# Binding a mixed helix-and-loop surface on UPF0122 protein H9668_08720

The chemical problem at this site is that greasy and charged groups lie side by side. Aromatic and leucine side chains sit among acidic and basic ones, and loops expose backbone groups that need hydrogen-bond partners. A binder has to cover the nonpolar parts without stranding the polar ones. The target is UPF0122 protein H9668_08720 from Bacillota, possibly one domain of it, and the binder is an 88-residue minibinder. Every structure and outcome here is a computer prediction, and none has been measured experimentally.

Target sequence: MAKDYTIAYLLDLYGPALTEKQRNLVDYYYNEDLSLSEISENEGITRQGARDSIKRAENQLREWEDKLGLLRQRQRREEAAGRLQTAASQALVLLGQPGREAEVRARLREILQTAEGLQEPAPGTGM

Starting binder: MDYSSLSVEELLRAREEAARSGRLSPEEARMFMSLVLAQFKEDIEEMARSGDSEEVQVAEGVRQILARAKREGNVSGFMRVAADYILR

Predicted structure:
């Protein structure tokens, strides 16, 4: 009943690895926000057939994410960018204040640790 | 266990089990990476050779997905190696 709009992000990443029919149905449902009735009319299939096909396509997209982890990696990169920006901004504020060298060094160490973490695969991804 | 006969999914599950048991050495992690990459590349190549136009399209789609991820920098160290290996 409720749409999981995470599927729209997966479709953007993995759409080329779906069949044309799967891609069209998921695009109608999640990007065009059509009802199952509208989709069934557009495609000349039953409402149940549209539901079943969309569910199979959703499962295929999730399987590609399980294997490749591109959405999870995108999210990890966005989180890391935020941490890098924060640590760098804090280091710049501390720079030039006498006696704050240890704090600057701690922020630089945090930056290095964050960057090193991005060399590893996301937890739970296959590849 | 004979890992050479396992699917990509089975290899990934075996890697997770090794990690969950508290033991996945760097050497074991590299072994699983090599096995997964080899099997995944073989799977994509089989789809490309299948004679089924939809399977051929999906195989090309996966290559497009990896090329895009590499170009956009949306790859981990593992995915960078995978993309380079599969796209060759």
């Amino acid at each position: 009943m409720a749409k999981d709009y995470t599927i729209a992000y997966l479709l953007d990443l993995y759409g080329p690895a779906l069949t044309e029919k799967q891609r069209n149905l998921v695009d109608y449902y999640y990007n065009e926000d059509l009802s199952l009735s509208e989709i069934s009319e557009n495609e000349g299939i039953t409402r149940q057939g549209a539901r079943d096909s969309i569910k199979r396509a959703e499962n295929q997209l999730r399987e590609w994410e399980d294997k490749l982890g591109l959405l999870r990696q995108r999210q990890r990169r966005e989180e890391a960018a935020g941490r890098l920006q924060t640590a760098a901004s804090q280091a710049l504020v501390l720079l030039g204040q006498p006696g704050r060298e240890a704090e600057v060094r701690a922020r630089l160490r945090e930056i290095l640790q964050t960057a090193e973490g991005l060399q590893e695969p996301a937890p739970g991804t296959g590849m | 266990m004979d890992y050479s006969s396992l699917s990509v999914e089975e290899l990934l599950r075996a890697r997770e089990e090794a990690a969950r048991s508290g033991r996945l050495s760097p050497e074991e992690a590299r072994m699983f990476m090599s096995l997964v990459l080899a099997q995944f590349k073989e799977d994509i190549e089989e789809m490309a050779r299948s004679g089924d136009s939809e399977e051929v399209q999906v195989a090309e789609g996966v290559r497009q997905i990896l090329a895009r991820a590499k170009r956009e920098g949306n790859v981990s160290g593992f995915m960078r190696v995978a993309a380079d290996y599969i796209l060759r």

All mutations are in the binder. Each design is built from, and compared with, the current lead, which is initially the starting binder.

## Helix 2 and the polar positions of helix 3

The first design, p.Met33Tyr, is expected to reduce affinity sharply. Met33, in helix 2, has no consistent target contact, and with tyrosine there the binder cannot be placed reliably. The bulky ring may disturb nearby packing, but the contacts offer no explanation.

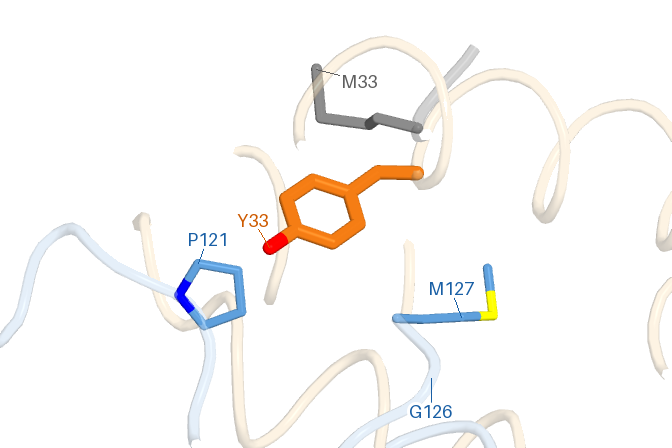
p.Met33Tyr overlaid on the earlier pose near target Pro121, Gly126 and Met127, with the old side chain gray, the new one orange and target residues blue. Only one of the repeated predictions is pictured each time, with dashes for its possible hydrogen bonds; some don't hold up in repeat predictions, and the text doesn't count them.

In helix 3, p.Gln57Glu is inferior by the score. Gln57 only grazes target Pro16 and Arg23, whereas glutamate forms a salt bridge with Arg23 and a hydrogen bond to the Glu20 backbone. Elsewhere, however, binder Arg68 loses its salt bridge to target Asp12, and binder Leu12 leaves target Gly126. Those losses may outweigh the new pairing.

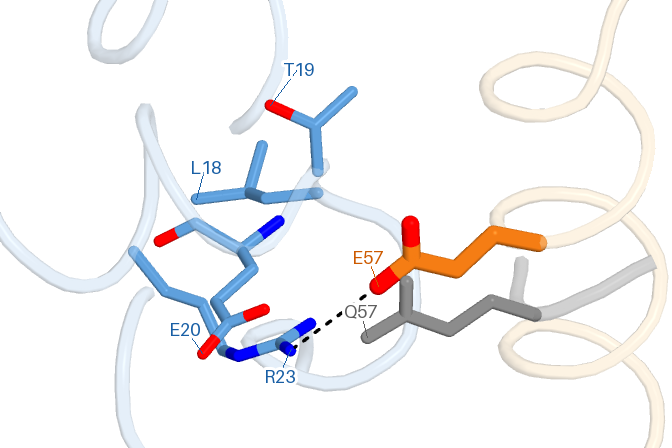
p.Gln57Glu with target Leu18, Thr19, Glu20 and Arg23.

Combining p.Glu54Arg with p.Phe78Thr is expected to reduce affinity greatly. In the current lead, Glu54 of helix 3 rests against target Thr19, and Phe78 of helix 4 covers target Pro121 and Met127. The variant has no dependable binding mode. It both reverses a charge and removes an aromatic surface, and either could be responsible.

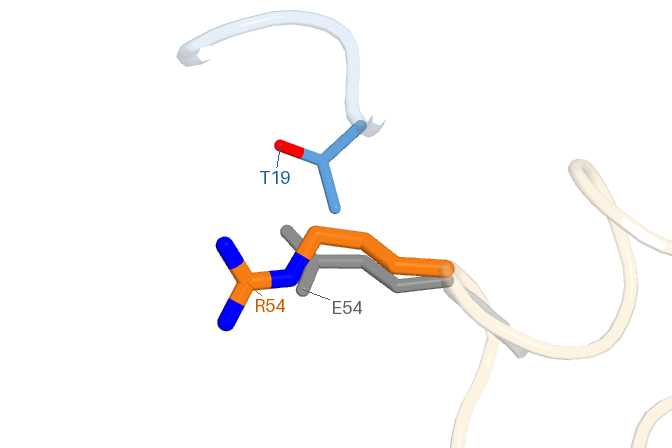
p.Glu54Arg overlaid on the earlier pose beside target Thr19.

## The loop before helix 4 and the target's tail

The pair p.Asn74Arg and p.Val75Tyr is far inferior by the score. Binder Asn74 hydrogen-bonds to the backbone of target Leu70 and Arg74, while Val75 just brushes target Gln73. The model cannot settle on a complex for the variant. Replacing a short amide with a long cation beside a target arginine is a plausible cause, though the tyrosine may contribute.

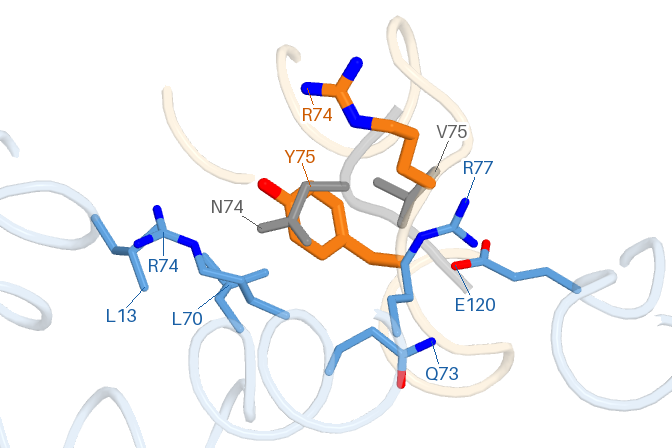
p.Asn74Arg and p.Val75Tyr with target Leu13, Leu70, Gln73, Arg74, Arg77 and Glu120.

Back in helix 2, p.Val36Ile is expected to enhance affinity. Both residues lie against Met127 at the target's C-terminus. Isoleucine keeps valine's branched shape and adds a carbon, which probably fills the space beside the methionine better. This design becomes the current lead.

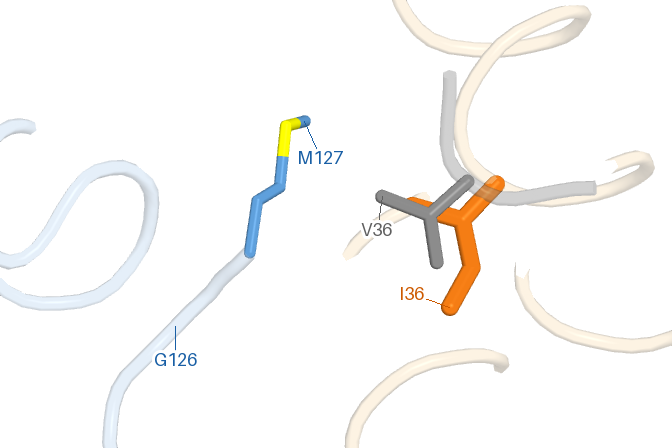
p.Val36Ile with target Gly126 and Met127.

The loop mutation p.Ser76Tyr is inferior by the score. Serine lightly touches target Gln73 and the stretch from Leu118 to Pro121. With tyrosine, the binder adopts a different pose, and the new residue only skims target Met127. The ring may be too large for the original arrangement.

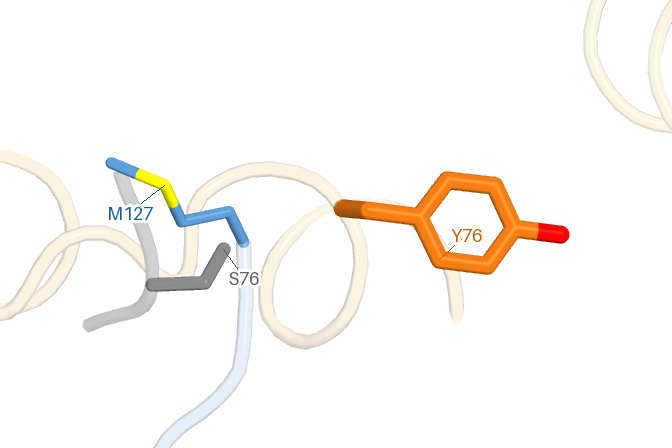
p.Ser76Tyr near target Met127, with the old binder overlaid on the new pose.

Together, p.Gln57Glu and p.Val75Tyr are expected to reduce affinity substantially. In the current lead, Gln57 hydrogen-bonds to the backbone of target Pro16 and Leu18. Glutamate, which cannot donate such bonds, pairs with target Arg23 instead, while Tyr75 remains a marginal contact.

Binder Val8 and Leu12 gain contact with target Lys67, but binder Glu9 approaches the like-charged target Glu63. Binder Arg15 and Asn74 also lose their bonds to the backbone of target Gly126 and Leu70, respectively. The lost backbone bonds may account for the drop.

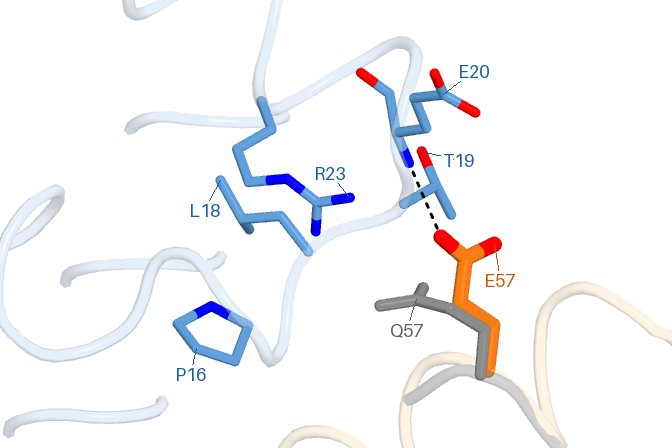
p.Gln57Glu with target Pro16, Leu18, Thr19, Glu20 and Arg23.

## Helices 3 and 4 around target Leu70

A design with p.Glu54Lys and p.Ala69Val is far inferior by the score and yields no trustworthy pose. It again puts a positive charge at the position facing target Thr19. It also enlarges the alanine that nestles against target Leu70, where branched valine could crowd the contact. The two effects cannot be separated.

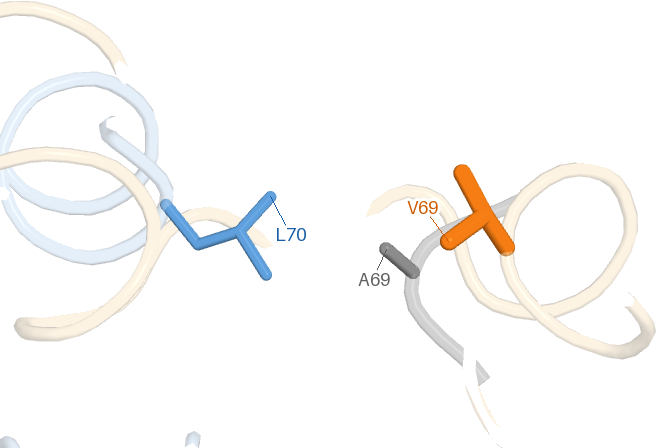
p.Ala69Val overlaid on the earlier pose beside target Leu70.

With p.Gln64Ile and p.Arg68Tyr, both in helix 3, affinity is expected to fall steeply. Gln64 hardly reaches target Pro16, but binder Arg68 holds target Asp12 through a salt bridge and a backbone hydrogen bond, despite lying near the positive target Arg74. The variant's placement is uncertain. Tyrosine cannot replace that ion pair, making it the likelier, though unproven, cause.

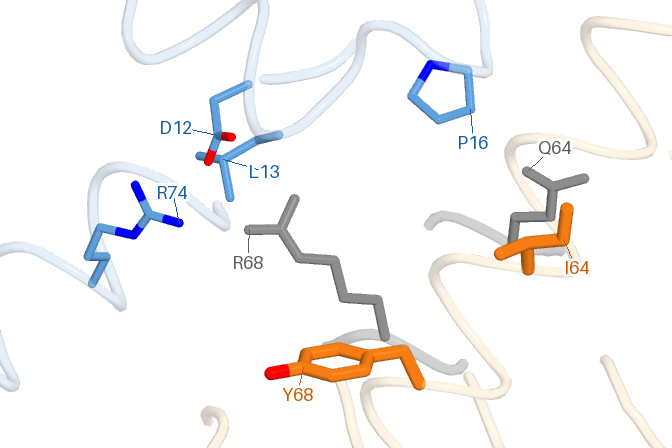
p.Arg68Tyr and p.Gln64Ile overlaid on the earlier pose with target Asp12, Leu13, Pro16 and Arg74.

The combination of p.Val75Leu and p.Met79Gln is superior by the score. Leu75 stays peripheral, near target Leu70 and Gln73. In helix 4, Gln79 trades methionine's contact with target Met127 for a hydrogen bond to the backbone of target Leu68, and binder Val58 gains contact with target Trp64. Satisfying a backbone group could explain the gain, although neither mutation is tested alone. Both enter the current lead.

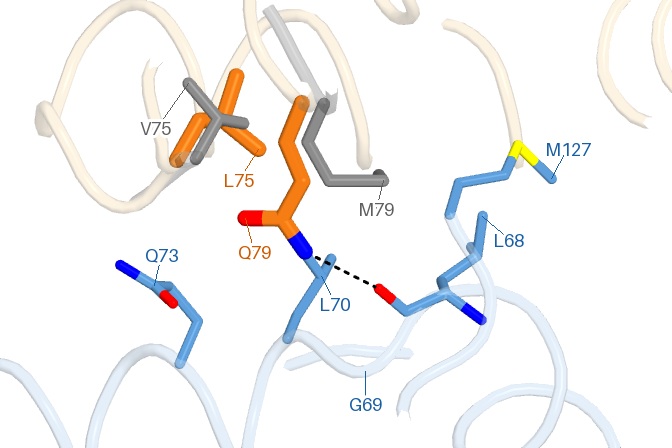
p.Met79Gln and p.Val75Leu with target Leu68, Gly69, Leu70, Gln73 and Met127.

## Helices 1 and 2 beside the target's tail

On its own, p.Ile36Ala is expected to reduce affinity considerably. Alanine loses isoleucine's contact with target Met127. Binder Phe40 also parts from target Trp64 and Met127, and binder Leu12 from target Gly126. New contacts from binder Ser76 to target Gln73 and binder Gln79 to target Leu70 do not compensate. The order isoleucine, valine, alanine suggests that nonpolar bulk at position 36 supports this whole patch.

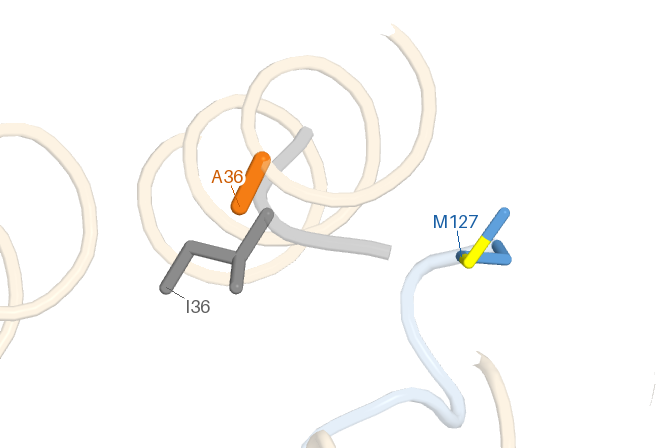
p.Ile36Ala beside target Met127.

In helix 1, p.Leu12Tyr is inferior by the score. Leucine spans target Lys67 and Gly126. Tyrosine keeps the Gly126 contact and hydrogen-bonds to the backbone of Gly126 and Met127, but gives up Lys67. Bridging the target's helix and tail may matter more than extra bonds to the tail alone.

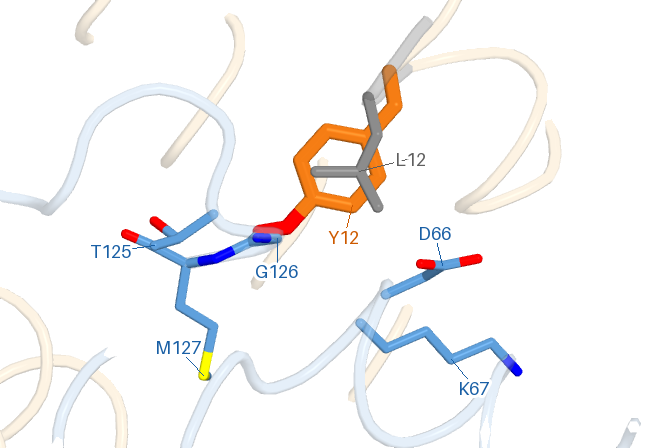
p.Leu12Tyr with target Asp66, Lys67, Thr125, Gly126 and Met127.

## The polar rim: the loop, Glu54 and Arg15

Introducing p.Gly73Pro with p.Leu75Glu is expected to reduce affinity severely. The backbone of binder Gly73 hydrogen-bonds to target Arg77, while Leu75 makes only glancing contacts with target Leu70 and Gln73. No convincing complex emerges for the variant. Proline restricts backbone geometry and may distort the loop, but the added charge could also be at fault.

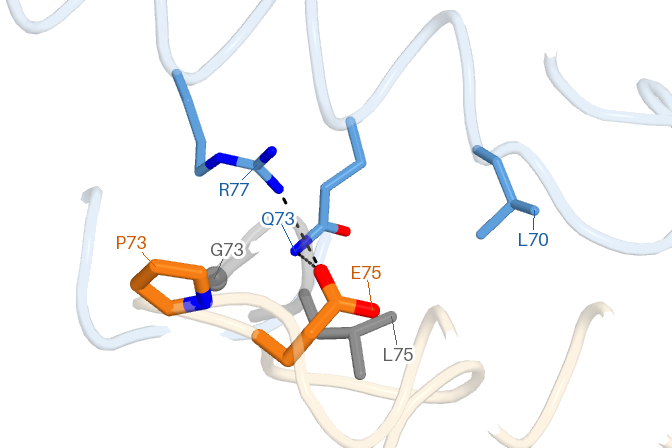
p.Leu75Glu and p.Gly73Pro with target Leu70, Gln73 and Arg77.

Tested alone, p.Glu54Arg is far inferior by the score, again without a reliable pose. Every design with a cation here has fared this way, and this one shows that arginine is sufficient. Glutamate's contact with target Thr19 does not explain so large an effect. Repulsion from positive groups on the target is one possibility.

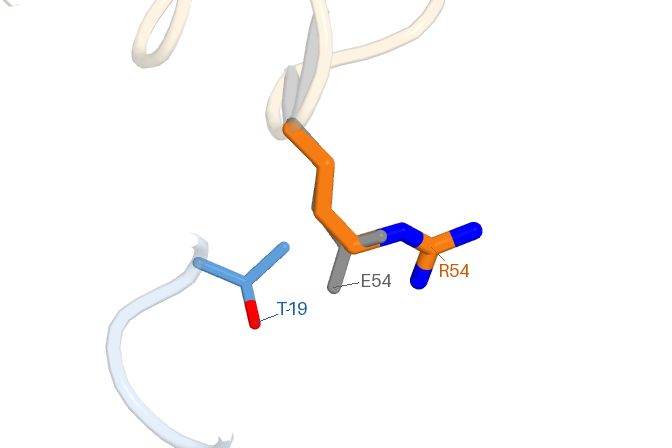
p.Glu54Arg overlaid on the earlier pose next to target Thr19.

The double mutation p.Arg15Ala and p.Arg68Leu is expected to reduce affinity by a wide margin. It removes both the bond from Arg15, in helix 1, to the target Gly126 backbone and the hold of binder Arg68 on target Asp12. Neither new side chain can make those polar contacts, which may be why the binder finds no clear position.

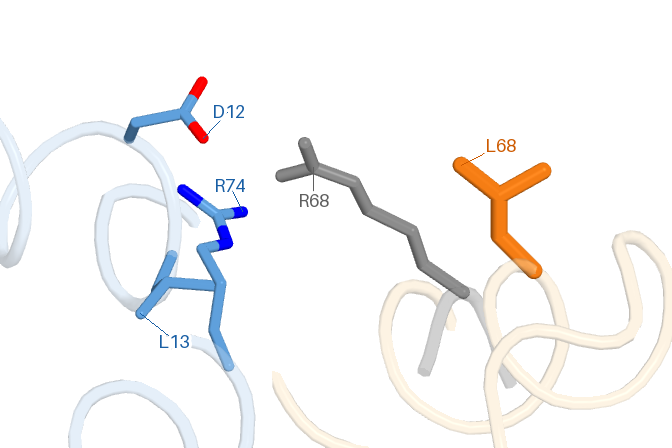
p.Arg68Leu overlaid on the earlier pose with target Asp12, Leu13 and Arg74.

Pairing p.Leu12Asn with p.Arg15Lys gives a design that is inferior by the score. Asn12 loses leucine's packing against target Lys67 and Gly126 and merely skirts the tail. Lys15 only grazes target Thr125, with no bond to Gly126. Binder Phe78 gains contact with target Met127, apparently too little to offset the looser hold of helix 1.

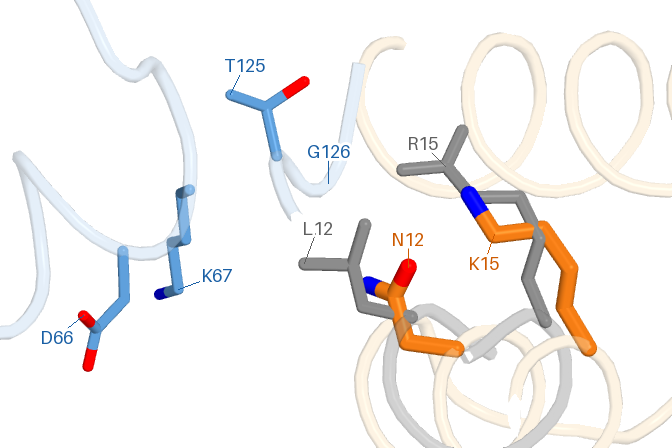
p.Leu12Asn and p.Arg15Lys with target Asp66, Lys67, Thr125 and Gly126.

For p.Arg15Tyr with p.Gln39Arg, a large reduction in affinity is expected. Arg15 bonds to the target Gly126 backbone in the current lead, whereas Gln39, in helix 2, has no lasting target contact. The variant's binding mode is unresolved. Losing Arg15 is the more visible explanation, but the new charge at position 39 cannot be excluded.

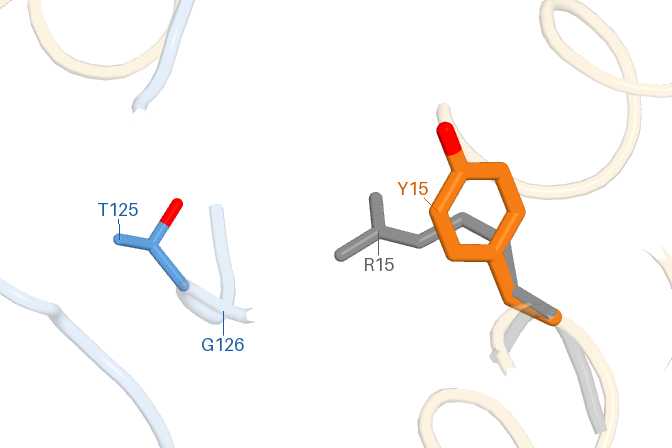
p.Arg15Tyr overlaid on the earlier pose near target Thr125 and Gly126.

## The patch around target Leu68 and Met127

The helix 2 pair p.Met33Tyr and p.Phe40Leu is superior by the score. Tyr33, like the methionine in the current lead, only brushes target Met127. Phe40 sits against target Trp64, Leu68 and Met127, and the smaller leucine touches these and Lys67 only lightly. Binder Leu12 gains target Asp66 and binder Ala82 gains Met127, while binder Val58 loses Trp64.

Tyr33 alone fared very poorly in the starting binder. Leu40 may make room for it, or the mutations adopted since may change its effect. Both are carried into the current lead.

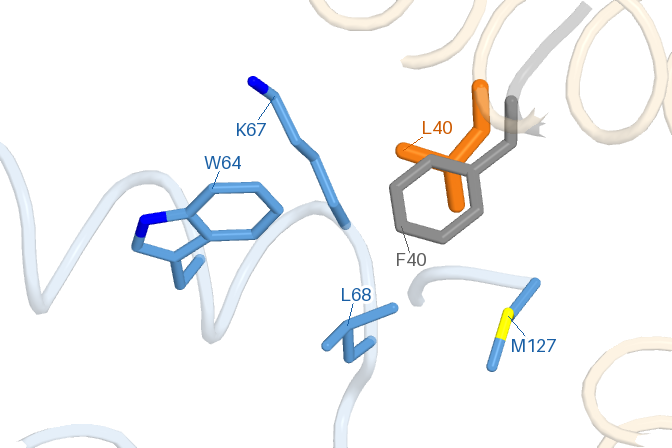
p.Phe40Leu with target Trp64, Lys67, Leu68 and Met127.

Making p.Arg15Lys and p.Gln79Met together is expected to reduce affinity markedly. Lys15 bonds to the backbone of target Thr125 instead of Gly126. Met79 keeps contact with target Gln73 and reaches Met127, but cannot make glutamine's bond to the target Leu68 backbone.

Binder Leu37 gains Met127, binder Leu12 loses target Asp66, and two like-charge encounters disappear. The drop despite that relief suggests that the original backbone bonds matter, though the share of each is unknown.

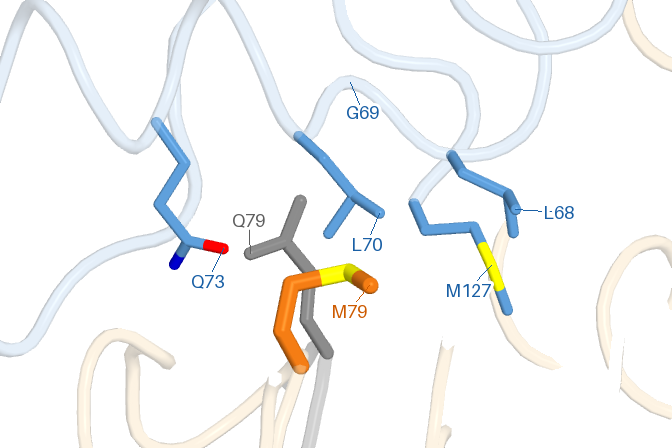
p.Gln79Met with target Leu68, Gly69, Leu70, Gln73 and Met127.

## The whole interface

The best design carries p.Met33Tyr, p.Val36Ile, p.Phe40Leu, p.Val75Leu and p.Met79Gln. It is far superior to the starting binder by the score, and its interface is predicted with confidence.

Final binder: MDYSSLSVEELLRAREEAARSGRLSPEEARMFYSLILAQLKEDIEEMARSGDSEEVQVAEGVRQILARAKREGNLSGFQRVAADYILR

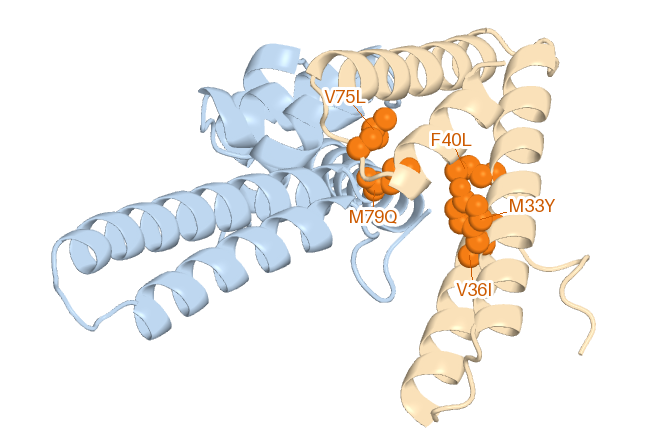
The final complex, with the target pale blue, the binder pale orange and side chains that differ from the start shown as orange spheres.

The predictions favor a nonpolar face on helix 3. Binder Val58, Val62, Ile65, Leu66 and Ala69 cover target Tyr14, Pro16, Ala17, Trp64, Leu68 and Leu70, although most of these positions are untested. Toward the tail, binder Phe78 meets target Pro121 and binder Ala82 meets Met127. Leucine is preferred at binder position 12, spanning target Asp66, Lys67 and Gly126. Isoleucine is the best residue tried at position 36, even though it is not among the final design's steady contacts.

Around that face, the predictions favor polar groups that reach the target's backbone: binder Arg15 to Gly126, Asn74 to Leu70 and Arg74, and Gln79 to Leu68. Binder Arg68 pairs with target Asp12, and the backbone of binder Gly73 bonds to target Arg77. Support for these choices comes from paired mutations, so their individual worth is uncertain.

In the binder, the predictions argue against a positive charge at position 54, glutamate at 57, alanine at 36, and tyrosine at 12 or 76. Tyrosine at 33 is favored only in a design that also has Leu40 and the earlier adopted mutations. A new salt bridge or hydrogen bond is not expected to help here when it costs existing contacts.